Scientist: The binder covers a patch of strands and a positively charged tail on our target, a putative gamma-glutamylcyclotransferase from Hellea balneolensis.

The target sequence is: MSGHYENTAFAMPALGAPKMAKPDNSATRLFVYGTLAPGEENHHIMDGMRGEWKPAHVNGRRMDSGWGVQNRHPGFIPDAKAEPVRGLVFISDDLPQNWARLDRFEGADYHREPVVATLEDGNTVNAQIYRVFVSKRKH

The starting binder is: SPEEVRRRWEELKARLRELVAQLDAAGDAEEDALNEQINEVIRQMAEILRDPENRAIIQGGYREIDEILA

A model of the two together, with the target as the first chain:
Amino acid sequence: MSGHYENTAFAMPALGAPKMAKPDNSATRLFVYGTLAPGEENHHIMDGMRGEWKPAHVNGRRMDSGWGVQNRHPGFIPDAKAEPVRGLVFISDDLPQNWARLDRFEGADYHREPVVATLEDGNTVNAQIYRVFVSKRKH
Amino acid sequence: SPEEVRRRWEELKARLRELVAQLDAAGDAEEDALNEQINEVIRQMAEILRDPENRAIIQGGYREIDEILA
């Protein structure tokens, strides 16, 4: 639940306006490790986007709960030197027009970061992840 | 400009470090307010990093945030 700043020229179809070419790096892929996955509590938030889900992993640390004040959903801290964490990559050309909505659903504690995800075949893709930041707490 | 981006990033890092130090010394009554301020600084830092041009300038920015918070 972090915002991806909406800044493309997609919204300006004037005479001779450029057709917005979607990057095929991370803008059309989302790595999911929590409640948005198929069969999970909030998967319905993904409804309306056409695409495919592929098993994948991203190196980092997944936390089930308690990673921050009043957070009851999983968090993730990417770390290329950490162990792989299993999840799914959602691949969809519909993602660019939906990032603002997904960012609002995820809220202020989640932040989108580009990561490298490894698919089952060993190939890598760039994807976005909704990561968290965890501050040290006295209690 | 790259210089402006770097200057803003250093300002935000300094603010984040200050808030984390305050949180370490805070009692329970101040904890929620300090965490809100920390989250706002993080949001501003993450907004900078959303732009790929800024990510090329501030390489490893997400890791820097993690290290300050650790």

What holds them together?

Colleague: Binder residues Ile42, Ile65, Asp66 and Leu69 gather around the target's Phe133, and Asp66 forms a salt bridge with target Arg131. All structures and binding outcomes here are computed predictions rather than measurements.

Scientist: With that binder as the baseline, what about valine in place of Arg50, in its second helix?

Colleague: The modelled interface deteriorates sharply. Arg50 lies near the target's Arg112, so removing a like charge might seem helpful, yet the design has no reliable docking position. The starting contacts don't explain why.

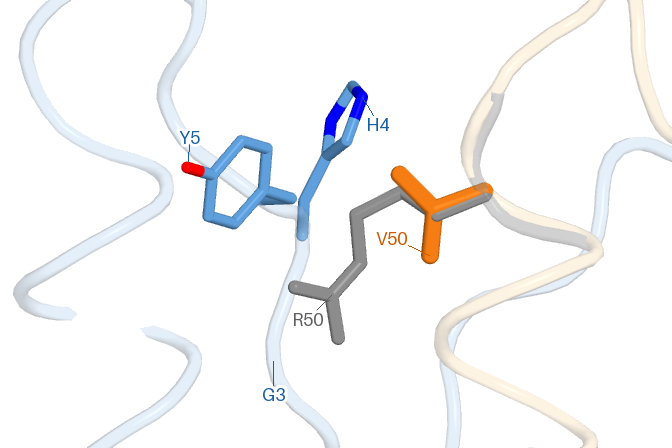
Valine in place of Arg50, overlaid on the earlier pose near target Gly3, His4 and Tyr5, with the old side chain gray, the new orange and target residues blue. Here and below, any dashes link polar atoms that lie close in one sampled model; some don't hold up in repeat predictions, and the text doesn't count them.

Scientist: And valine in place of both Tyr62 and Ile65, in the fourth helix?

Colleague: That design is predicted to bind worse. Tyr62 hydrogen-bonds to the backbone of target Arg112 and rests against Glu113 and Pro114. Both valines touch Phe133, and Val62 still meets Glu113, but the hydrogen bond goes and the binder shifts. Either shortened side chain could be responsible.

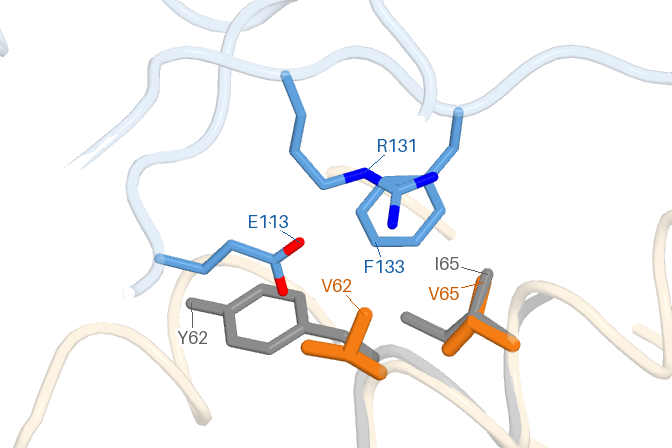
Valine in place of Tyr62 and Ile65 near target Glu113, Arg131 and Phe133, with the old binder overlaid on the new pose.

Scientist: Isoleucine in place of Arg55, in the third helix?

Colleague: It is a poorer predicted binder. Arginine only grazes the target's Pro114, whereas isoleucine packs against it, so the added contact doesn't account for the result.

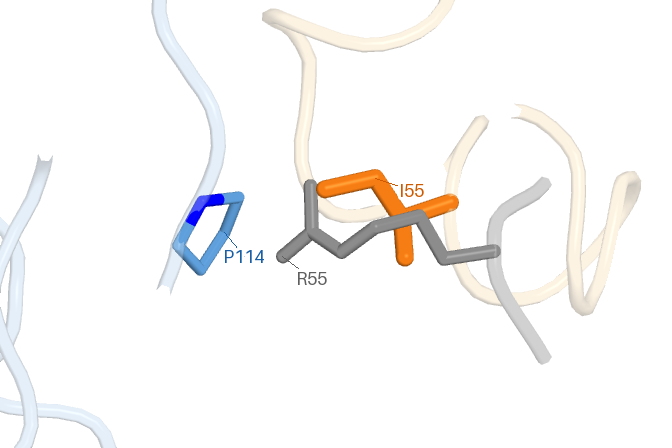
Isoleucine in place of Arg55, beside target Pro114.

Scientist: What about isoleucine in place of Ala26, with serine in place of Ile65?

Colleague: Binding is less likely, by the model. Ala26, in a binder loop, makes a backbone hydrogen bond to target Lys138, and Ile65 leans on Phe133. After the replacements, the binder's placement is uncertain. Small, polar serine may cover that ring poorly, though the loop change could matter too.

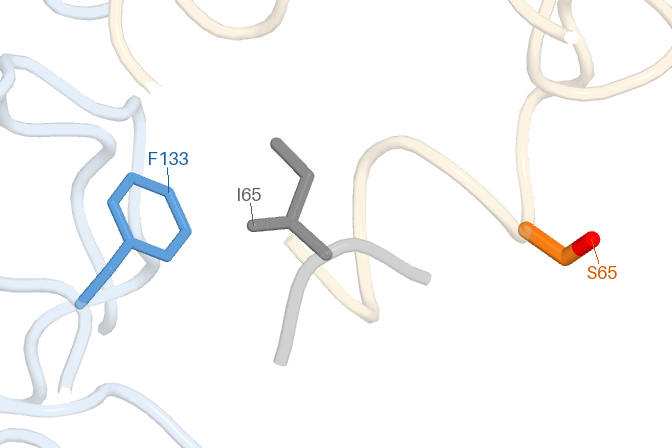
Serine in place of Ile65, overlaid on the earlier pose beside target Phe133.

Scientist: Leucine in place of Asp66, and arginine in place of Ala70 at the binder's tip?

Colleague: This is a much poorer predicted binder, with no dependable pose. Ala70 has no stable contact to lose, but leucine cannot reproduce Asp66's salt bridge to target Arg131. Losing that bridge and adding positive charge near a basic surface are both plausible causes.

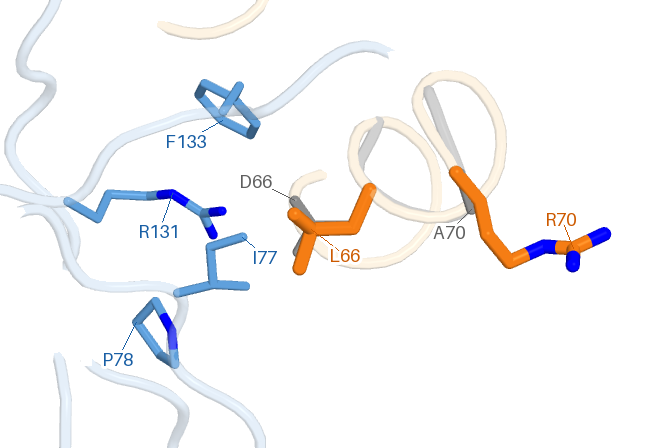
Leucine in place of Asp66 and arginine in place of Ala70, overlaid on the earlier pose near target Ile77, Arg131 and Phe133.

Scientist: Glutamate in place of Asp24, in the first helix, plus lysine in place of Arg55?

Colleague: The modelled interface deteriorates. Both replacements preserve charge, but Glu24 loses aspartate's faint contact with target Lys138, while Lys55 brushes Pro114 just as arginine does. Such small differences explain little.

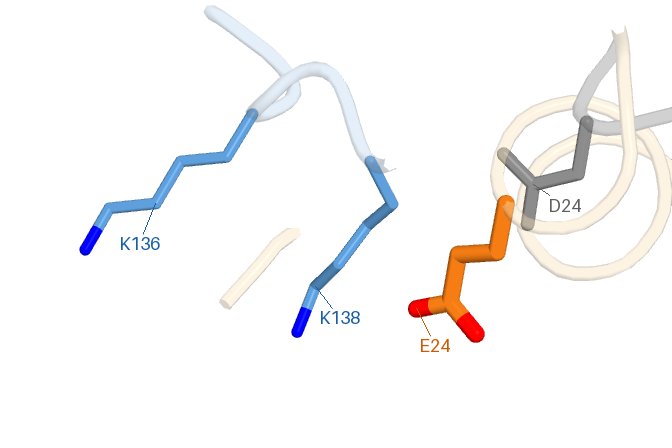
Glutamate in place of Asp24, near target Lys136 and Lys138.

Scientist: Tryptophan in place of Arg55?

Colleague: It is predicted to bind worse. The light touch on target Pro114 gives way to packing against Gly3, near the target's N-terminus. That may be a poor anchor for so large a ring.

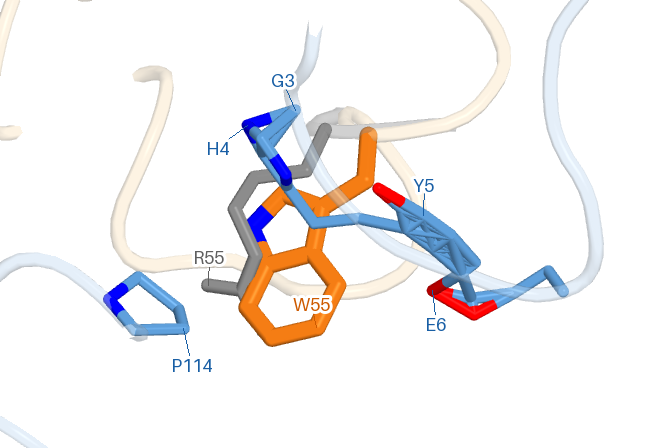
Tryptophan in place of Arg55 near target Gly3, Tyr5 and Pro114, with the old binder overlaid on the new pose.

Scientist: Arginine in place of Leu23, in the first helix, with tyrosine in place of Arg55?

Colleague: The modelled interface improves, and this becomes the baseline. Leu23 hardly reaches target Ser135 and Lys138. Arg23 hydrogen-bonds to Ser135's side chain and the backbones of Ser135 and Lys136, and lies against Lys136 and Arg137. Nearby, binder Asp24 and Gly27 gain hydrogen bonds to the tail, and Asp28 pairs with Arg137. Tyr55 settles on Pro114. Arginine's reach and hydrogen-bond donors seem to suit the tail's exposed backbone, but the two replacements can't be credited separately.

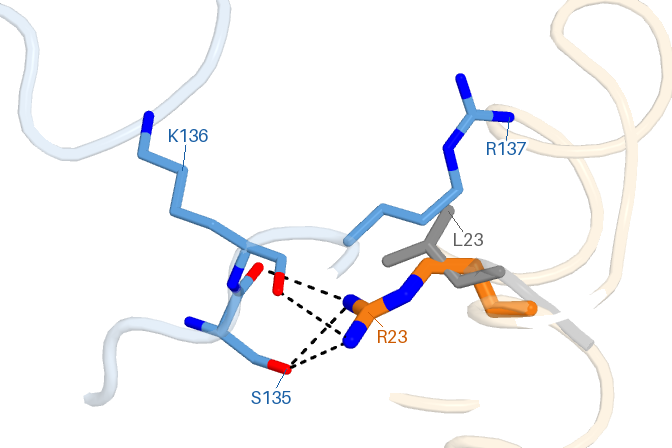
Arginine in place of Leu23, beside target Ser135, Lys136 and Arg137.

Scientist: From there, glutamine in place of Glu31, in the second helix?

Colleague: The design is less likely to bind, by the model. Glu31 forms a salt bridge with target Arg137, which neutral glutamine scarcely touches. Binder Asn39 gains a hydrogen bond to Ser135, but Arg23 and Asp24 lose some of theirs. I infer that negative charge around here helps hold the tail.

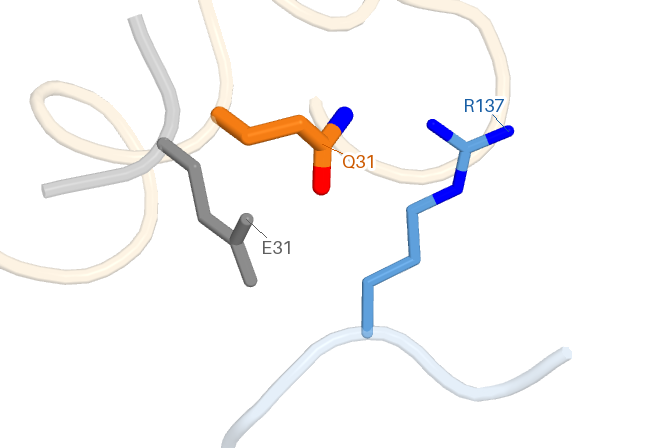
Glutamine in place of Glu31, beside target Arg137.

Scientist: Asparagine in place of Asp28 and threonine in place of Ile42, both in that helix?

Colleague: Predicted binding is about the same, so the baseline stays. Thr42 still rests on target Phe133. Asn28 gives up the salt bridge to Arg137, and neighboring tail contacts also go, suggesting that this particular bridge is dispensable.

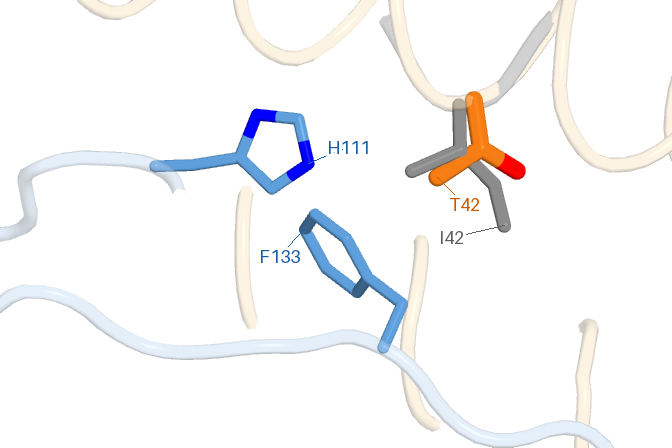
Threonine in place of Ile42, near target His111 and Phe133.

Scientist: Tyrosine in place of Asp24?

Colleague: That gives a poorer predicted binder. In this baseline, Asp24 lies against target Lys138 and hydrogen-bonds to its backbone. Tyrosine finds no lasting partner, and binder residues Ala26, Gly27 and Asp28 lose bonds to Arg137. A small acid may fit the basic tail better.

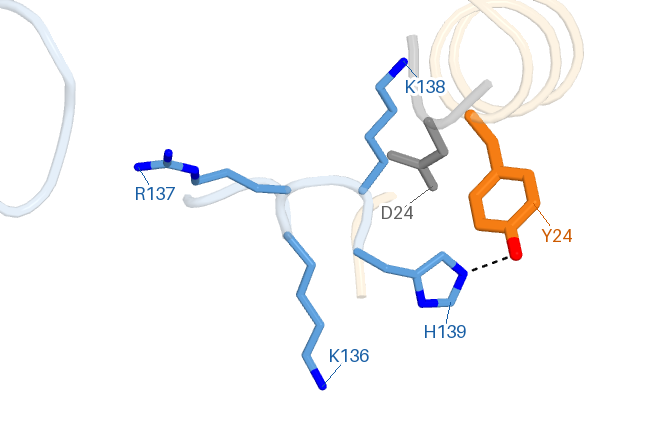
Tyrosine in place of Asp24, near target Lys136, Arg137, Lys138 and His139.

Scientist: Tryptophan in place of Asp24, with asparagine in place of Arg63 in the fourth helix?

Colleague: It is predicted to bind far worse. Binder position 63 has no consistent contact either way. Trp24 still packs and hydrogen-bonds with target Lys138, but Arg23 loses its bond to Ser135's backbone and faces Arg137's like charge. With new backbone bonds forming elsewhere, the contacts only partly explain the large drop.

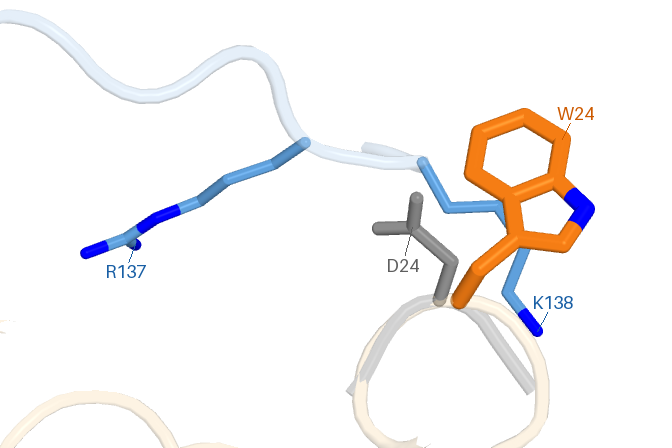
Tryptophan in place of Asp24 near target Arg137 and Lys138, with the old binder overlaid on the new pose.

Scientist: Tryptophan in place of Arg50, and arginine in place of Leu69 in the fourth helix?

Colleague: Binding becomes far less likely, by the model, and no convincing pose emerges. In this baseline, Arg50 packs against target Arg112 and forms a salt bridge with Asp103, while Leu69 covers Phe133 and Ser135. Removing the bridge or putting a charge on that hydrophobic contact could each be costly.

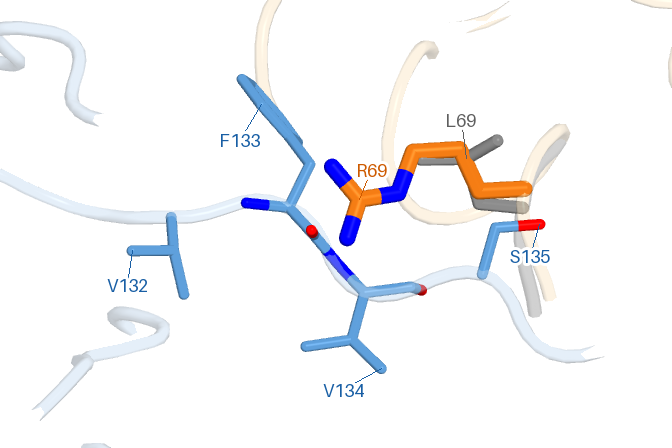
Arginine in place of Leu69, overlaid on the earlier pose near target Phe133, Val134 and Ser135.

Scientist: Threonine in place of Asp24?

Colleague: The modelled interface deteriorates. Threonine loses the hold on target Lys138 and only skims Arg137. Binder Asn39 picks up Ser135, but Arg23 sheds hydrogen bonds and sits near Arg137's positive charge. Small size alone apparently doesn't substitute for aspartate.

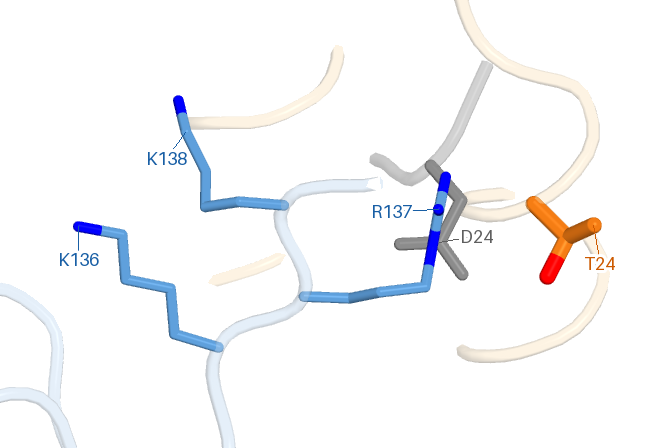
Threonine in place of Asp24, near target Lys136, Arg137 and Lys138.

Scientist: Glutamine in place of Glu31, together with aspartate in place of Asn35, one turn along?

Colleague: This is a better predicted binder and the new baseline. Asn35 has no regular partner, whereas Asp35 forms a salt bridge with target Arg137, as binder Asp32 now does. Gln31 trades glutamate's bridge for a hydrogen bond, and Asp24, Ala26 and Gly27 lose hydrogen bonds to the tail. Since Gln31 alone is predicted to hurt, Asp35 makes the difference, probably by restoring negative charge at a better spot.

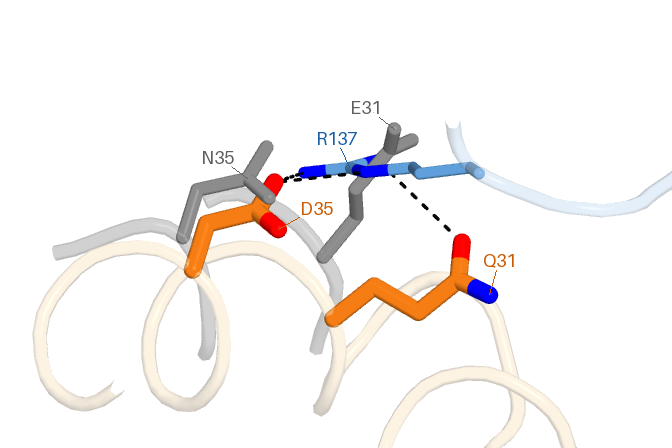
Glutamine in place of Glu31 and aspartate in place of Asn35, beside target Arg137.

Scientist: And lysine in place of Asn39, further along that helix?

Colleague: It is predicted to bind better, so it is kept. Asn39 makes no steady contact, but Lys39 packs against Trp67 in a target loop. The binder shifts, bringing Asp35, Ile38 and Ile42 onto that tryptophan too. Lysine's long hydrocarbon stem plausibly suits the broad ring.

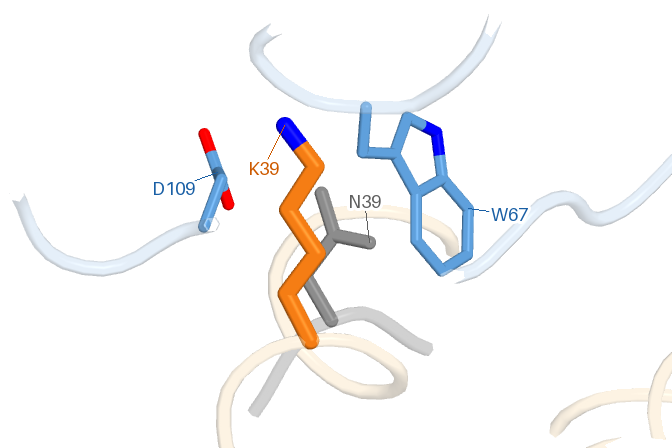
Lysine in place of Asn39, near target Trp67 and Asp109.

Scientist: Which design is best overall?

Colleague: That one, carrying Arg23, Gln31, Asp35, Lys39 and Tyr55. It is a far better predicted binder than the start, with a confidently modelled interface.

Its sequence is: SPEEVRRRWEELKARLRELVAQRDAAGDAEQDALDEQIKEVIRQMAEILRDPENYAIIQGGYREIDEILA

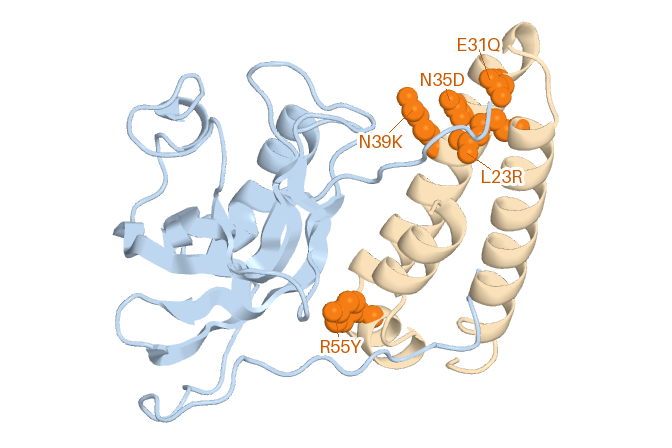
The whole final complex, with the target pale blue, the binder pale orange and side chains that differ from the start as orange spheres.

Scientist: So what does this target want from a binder?

Colleague: The predictions favor covering two aromatic residues: target Phe133 with binder Ile42, Tyr62, Ile65 and Leu69, and target Trp67 with Ile38, Ile42 and a long side chain such as Lys39. They favor acids facing the target's arginines, with Asp66 at Arg131 and Asp32 and Asp35 at Arg137. Along the tail, they favor a long hydrogen-bond donor at binder position 23 and aspartate at 24.

They argue against replacing binder Arg50 with a hydrophobic residue, putting aromatics at 24, or neutralizing Glu31 without adding an acid nearby. Shrinking or charging the hydrophobic side chains of the fourth helix also looks risky, though that evidence comes only from paired replacements.